The surface of YjcQ protein that this nanobody covers is made of helices and their neighboring loops. It mixes basic and acidic side chains with a few uncharged ones, including a tyrosine and a leucine.

Target sequence: MRNKEKVLISMYKEYLKDDSNMQENINSEKLGIKQDEFFQALDRLQNEGLIDGIFITRGGINNSIIYAEARNAVVTRDGMDYIENKVGIEKTLDSKEKIKYLSKYLLSKTWDEVKDIGTTTMAKILKD

Starting nanobody: QVQLVESGGGLVQVGGSLRLSCVVSGSVSSINDIGWYRQAPGKRREMVADIDSDGNADYAGSVKGRFTISRDNAKKTSYLQMNNVKPEDTGVYYCRLFPRSGYWGQGTQVTVSS

Modelled complex:
């Protein structure tokens, strides 16, 4: 699964919750993505018009992303459409049902990635 | 104005191969993701594969290991190589651009026969 997709699906799932908290639940640690890659994913999603409300701070010699804040982030209609079509979610489902499909999709993709790593790596992951 | 034209569909025997093409034409400042979707009669349109501007691909579980998506950015073209086709692969295949919601091609029919 591409980092931008993991971030976008997780944001959409969070958006659908009654007790939504983007800042607490949508971050590199919770998603298991390196921080620089997480910031790059947020920036890419916003530039692609799939999310909005990301505050990007750049700096240094390379004008690299120093920080990306998602506290006020939203998933756009285009972002919802992207995920709903990709996962195969019926648009008329209620939020709780959509969360179930999104959660199942994330789990199925994680399992496929673990299988692709190989047996030795798989056994190591399962022990930890 | 952006246009998407799918081609390469047709009749193919079970276990056979087919290669679909999607050509993007018109005024396009950027193309991020190109996706392939299919629709069988009586079913909703479903994702088959997509590929981002970096060439990273993702696949539906039902086609993983059998289909390969690729793109040629210079030609603004995506290819879907369909190998070891099954009867359930029958349907109209569409390509789609992201983030430009609502940009679909006319589709190309794939029919898998025994």

Residues are numbered sequentially along each chain, not by an antibody scheme. All structures here are computer models, and every effect on binding is predicted from them rather than measured.

At the outset, the binder's CDR2 faces target R2, R44 and K86, while CDR1 and CDR3 lie against target E48 and Y82. Each variant is compared with the template, the best design so far, which is initially the starting nanobody.

N56D, in CDR2, is predicted to diminish binding. Binder N56 rests against target R2 and shares a backbone hydrogen bond with it. An aspartate might seem a natural partner for arginine, but the variant has no reliable pose. One possible reason is that the loop already holds four aspartates, and a fifth crowds their charges.

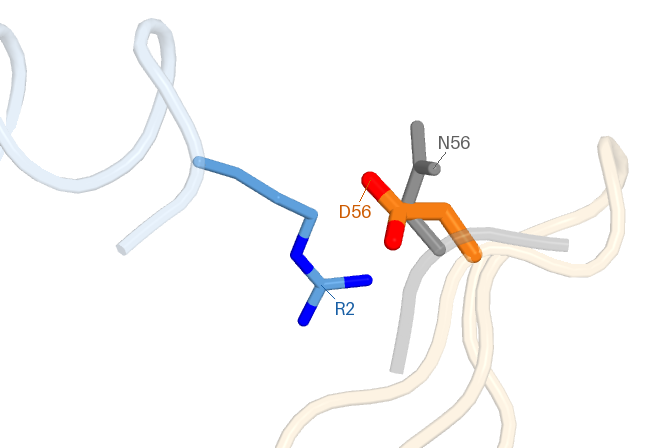
N56D beside target R2, with the old side chain in gray, the new one in orange and target residues in blue. Here and below, any dashes link polar atoms that lie close in one sampled model; the text goes by what most predictions agree on, which may be fewer bonds.

The pair D33Y/P99Y is expected to diminish binding. In CDR1, binder D33 forms salt bridges with target R2 and K4 and a hydrogen bond with Y82, although it lies near the acidic E5 and E48. In CDR3, P99 sits against target E48. With two tyrosines the model finds no convincing placement, perhaps because the rings are too bulky.

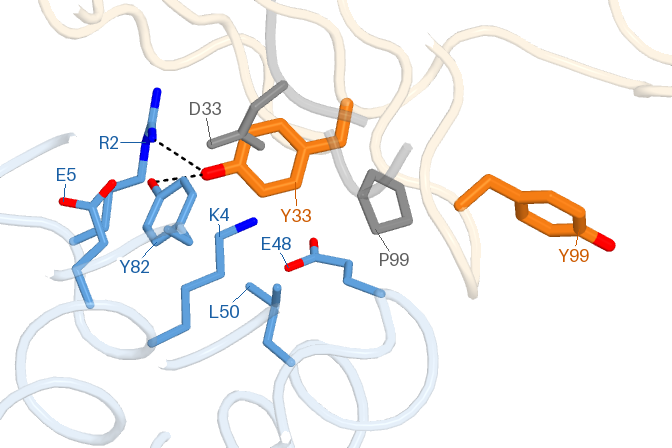
D33Y/P99Y with target R2, K4, E5, E48, L50 and Y82.

For I31S/P99S, the prediction is diminished binding. Binder I31, in CDR1, has no consistent target contact, while P99 touches target E48. The serines leave the pose uncertain. Both loops may become more flexible, but neither edit can be blamed separately.

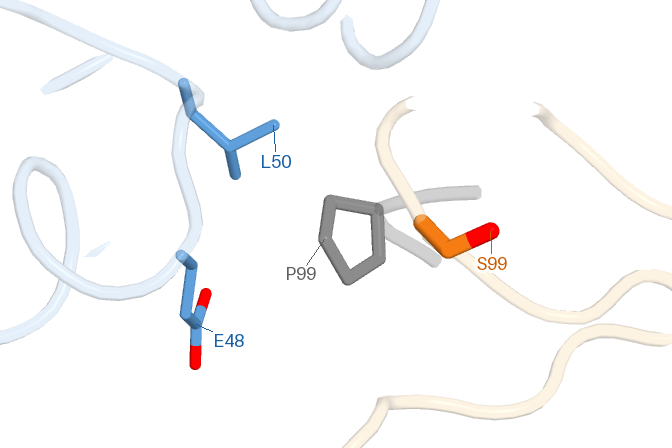
P99S overlaid on the earlier pose, near target E48 and L50.

R96K, in CDR3, is predicted to boost binding. Lysine keeps arginine's salt bridge to target D81, and new contacts appear around it: binder P99 meets target D78, S101 meets D81, and W104 meets N85. The smaller charged group may let the loop settle closer. This variant becomes the template.

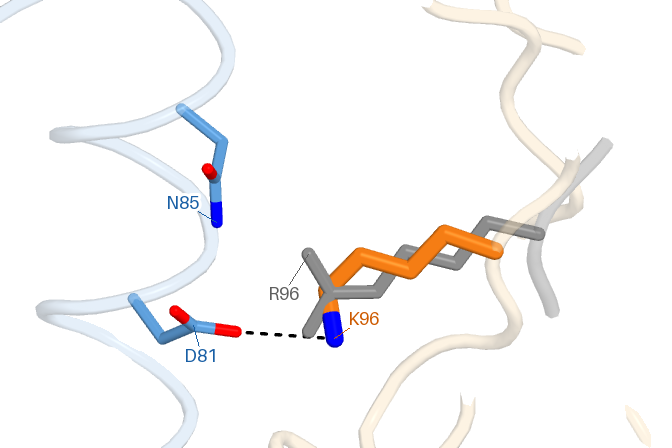
R96K with target D81 and N85.

On this template, I31P is modelled as diminishing binding. The isoleucine has no regular partner on the target, yet with proline the binder lacks a dependable pose. The contacts do not explain the loss.

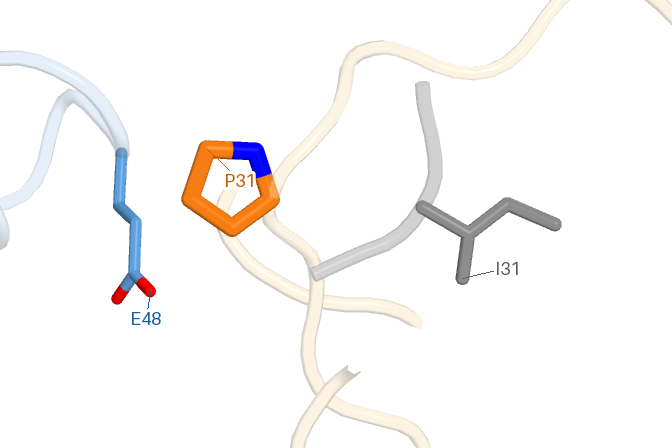
I31P overlaid on the earlier pose, near target E48.

D52P is predicted to diminish binding sharply. Binder D52, in CDR2, lies against target R2 and forms salt bridges with both R2 and R44. Proline removes the charge and constrains the backbone, either of which could explain why no clear pose emerges.

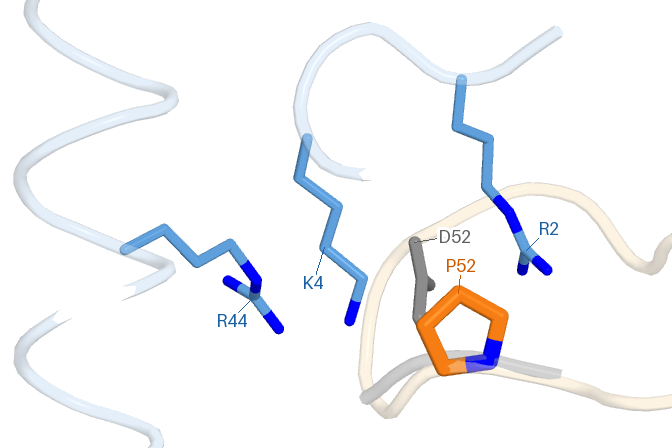
D52P with target R2, K4 and R44.

Together, D33N/P99S are computed to boost binding. The pose shifts. Binder position 33 gives up its links to target R2, K4 and Y82, and the asparagine rests on E48, plausibly helped by the removal of a repelling charge. Position 99 leaves target D78 and forms a hydrogen bond with E48, backbone to backbone, something proline cannot do as a donor.

In the binder's framework, R45 and M47 gain backbone hydrogen bonds to target N85, while Y37 loses touch with N85 and R44 with target E90. The credit belongs to the pair, and both edits enter the template.

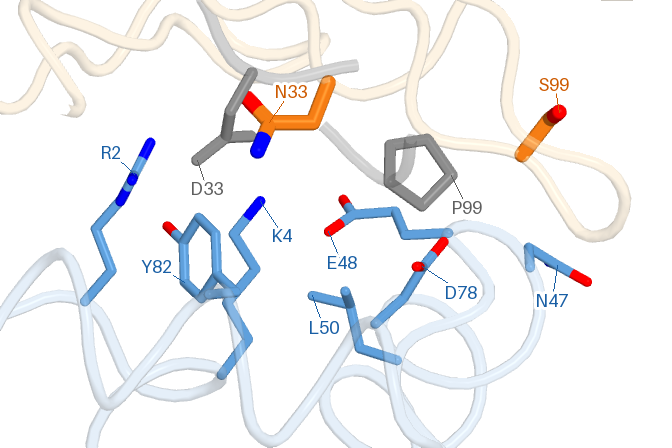
D33N/P99S with target R2, K4, N47, E48, L50, D78 and Y82.

I31P, now made alongside N33 and S99, is predicted to boost binding. Where isoleucine has no lasting contact, proline nestles against target R44 and N47. Binder Y37 returns to target N85, and salt bridges form from binder R44 to target E90 and from binder D52 to target K4, although S99 loses its bond to target E48. The opposite results of the same edit suggest that proline needs the shifted pose to reach these partners. P31 is carried forward.

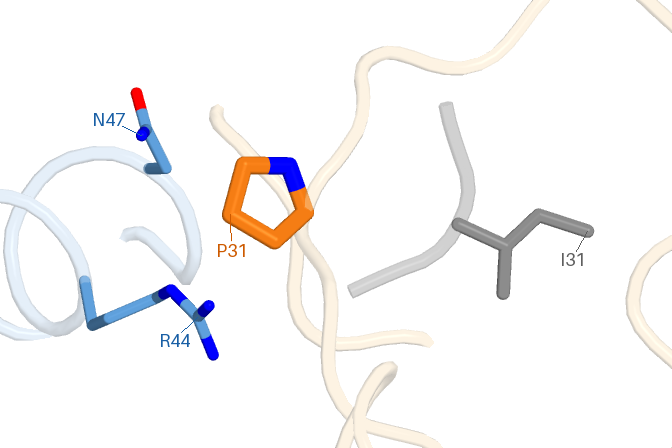
I31P with target R44 and N47, the old binder overlaid on the new pose.

With N32A/D58F, predicted binding is greatly diminished. Binder N32 only grazes target E48, and alanine makes no regular contact. In CDR2, D58 pairs with target K86 despite the nearby E5, whereas phenylalanine merely leans on that lysine. Binder P31 also loses both its partners. The missing salt bridge is a plausible cause, though the edits are not separated.

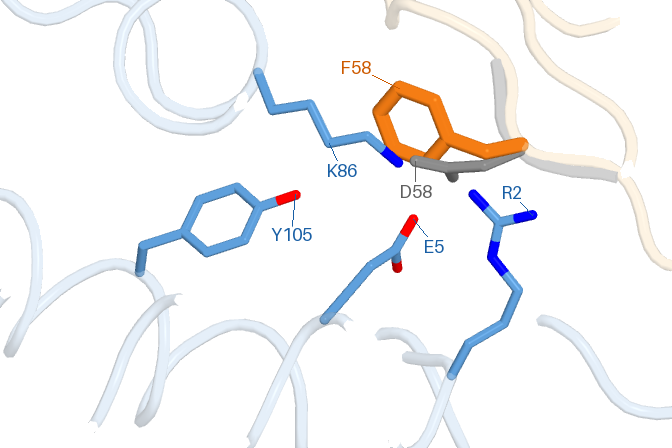
D58F with target R2, E5, K86 and Y105, the old binder overlaid on the new pose.

S101N, in CDR3, leaves predicted binding essentially unchanged. Neither serine nor asparagine engages the target consistently in this pose, and the template keeps its serine.

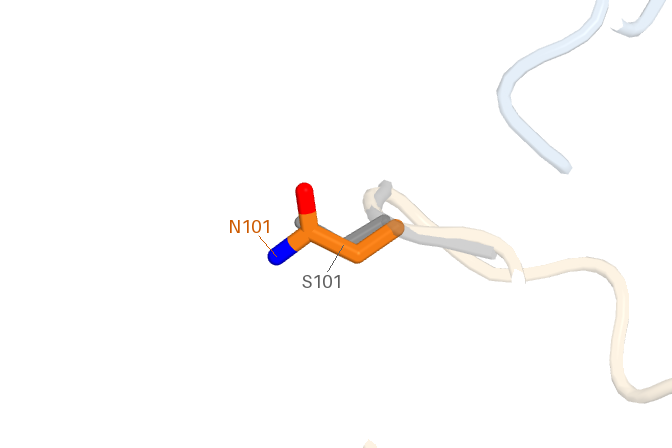
S101N, with no target residue close enough to be drawn.

N33D is expected to diminish binding strongly. Binder N33 rests on target E48, and restoring the aspartate leaves no trustworthy pose. The two side chains have nearly the same shape, so repulsion from the glutamate is the likely cause. In this template, the neutral residue matters in its own right.

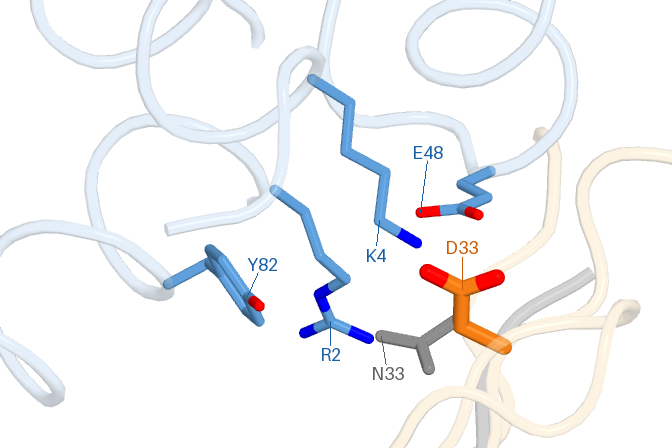
N33D overlaid on the earlier pose, with target R2, K4, E48 and Y82.

The model has P31Y diminishing binding by a wide margin. Proline's contacts with target R44 and N47 give way to a glancing touch between tyrosine and target E48. Binder R100 gains a salt bridge to target D52, but binder Y37, R44 and S99 lose their links to target N85, E90 and G49, respectively. The large ring apparently cannot take the compact proline's place.

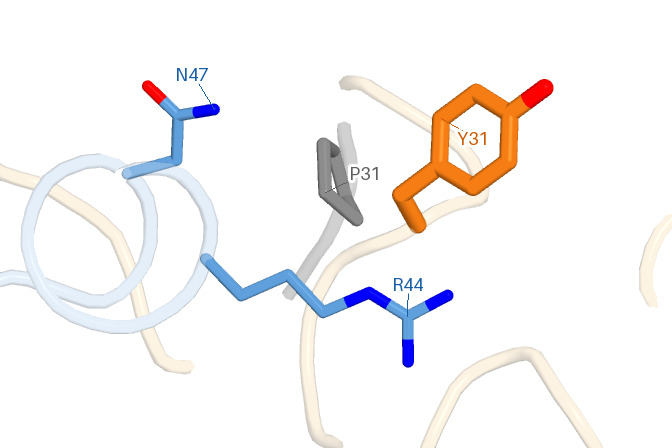
P31Y with target R44 and N47.

D50L/R100L is predicted to diminish binding. Binder D50, in CDR2, forms salt bridges with target R2 and K86 and both touches and hydrogen-bonds to Y82. R100, in CDR3, bonds through its backbone to that of target N47. The variant adopts a different pose, with L50 against target L107, T110 and W111, and L100 against E29 and G32 through K34. These hydrophobic contacts seem a poor exchange for the original polar network.

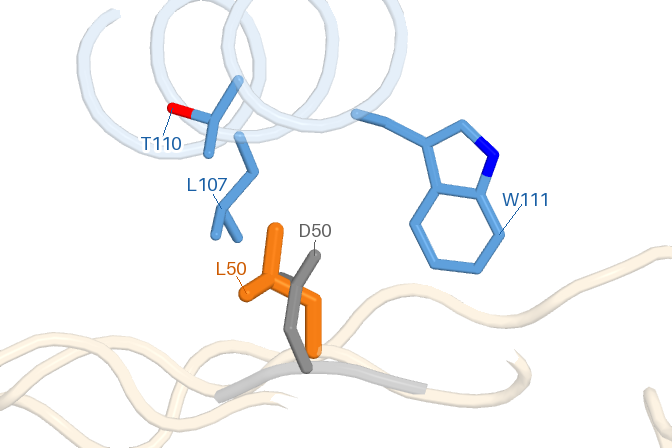
D50L with target L107, T110 and W111, the old binder overlaid on the new pose.

For D52K/R100Y, binding is computed to diminish steeply. In the template, binder D52 pairs with target R2 and K4, and R100 makes its backbone bond to target N47. The variant has no well-defined pose. A lysine facing two positive side chains is the obvious suspect, but the tyrosine may contribute.

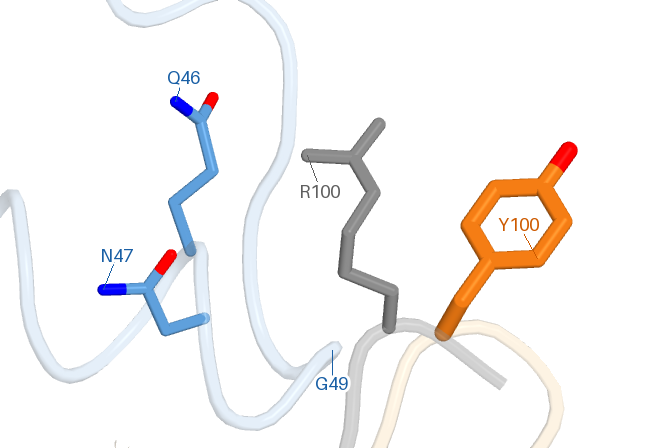
R100Y overlaid on the earlier pose, with target Q46, N47 and G49.

D54E/D58Q is predicted to diminish binding substantially. These CDR2 aspartates form salt bridges with target R44 and K86, respectively. One edit lengthens an acid and the other removes a charge, and the model cannot place the variant with confidence. Reach, charge or both may be responsible.

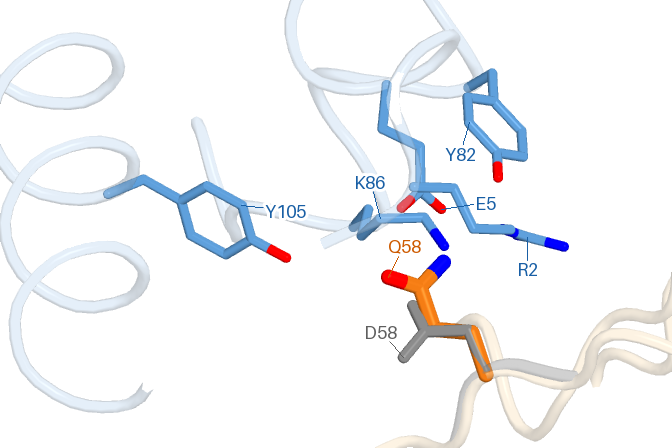
D58Q overlaid on the earlier pose, with target R2, E5, Y82, K86 and Y105.

The combination N32H/F98V greatly diminishes predicted binding. Histidine loses binder N32's faint contact with target E48. In CDR3, F98 spans target E48, L50 and Y82, whereas valine reaches only Y82. Binder P31 parts from target R44, and N33 from E48, despite some new contacts elsewhere. Valine is probably too small for this patch, although its effect is not isolated.

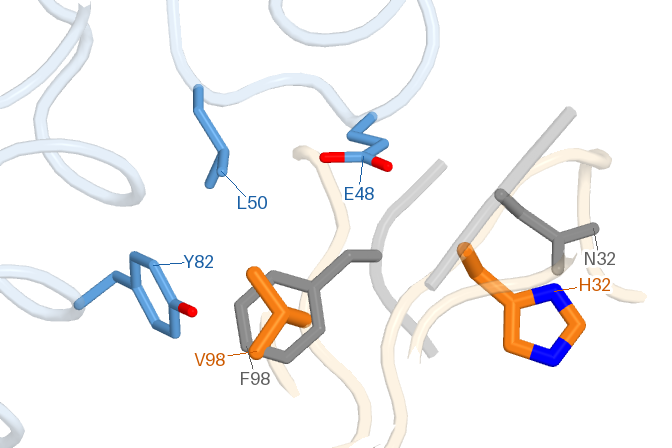
N32H/F98V with target E48, L50 and Y82.

D50N is modelled as diminishing binding severely. Asparagine still touches target Y82, but the hydrogen bond to it and the salt bridges to R2 and K86 disappear. Binder D58 picks up target R2 and N33 gains a hydrogen bond to E48, yet both framework backbone bonds to target N85 are lost. Since the shape hardly changes, the charge at position 50 appears to be essential, even with target E5 nearby.

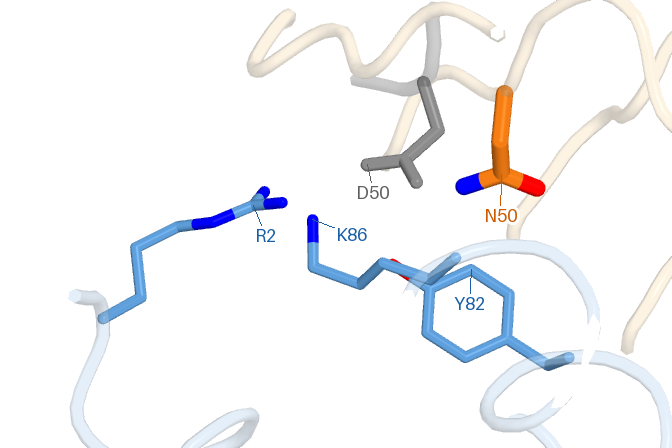
D50N with target R2, Y82 and K86.

The best design overall carries I31P/D33N/R96K/P99S. It has a confidently modelled interface and is predicted to bind far better than the starting nanobody.

Final sequence: QVQLVESGGGLVQVGGSLRLSCVVSGSVSSPNNIGWYRQAPGKRREMVADIDSDGNADYAGSVKGRFTISRDNAKKTSYLQMNNVKPEDTGVYYCKLFSRSGYWGQGTQVTVSS

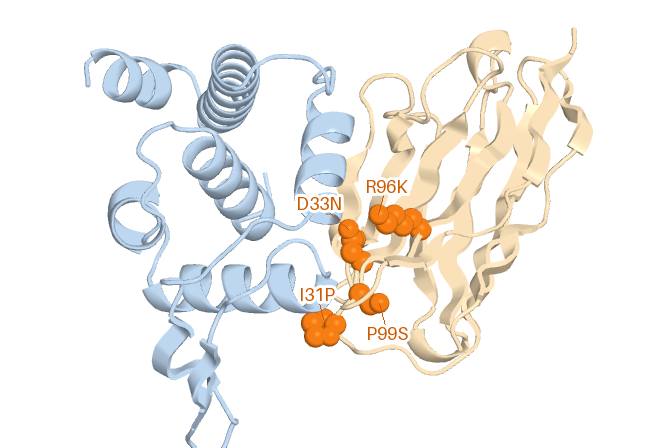
The final complex, with the target in pale blue, the binder in pale orange and side chains that differ from the start as orange spheres.

Against this target, the predictions favor an acidic CDR2 facing the basic R2, K4, R44 and K86. The case is clearest for binder D50 and D52, while support for D54 and D58 comes from paired edits. Beside target E48, they favor a neutral asparagine at binder position 33, together with serine at 99, whose backbone bonds to that of target G49. With that pair in place, proline suits position 31, against target R44 and N47.

In CDR3, the models prefer lysine at 96, which ends up paired with target D78, and appear to want a large aromatic side chain at 98 to cover target L50 and Y82. Framework contacts with target N85 and E90 complete the interface. The predictions argue against removing or reversing the charges of CDR2, adding another acid at 56, placing an acid at 33 in the final pose, or putting a bulky ring at 31.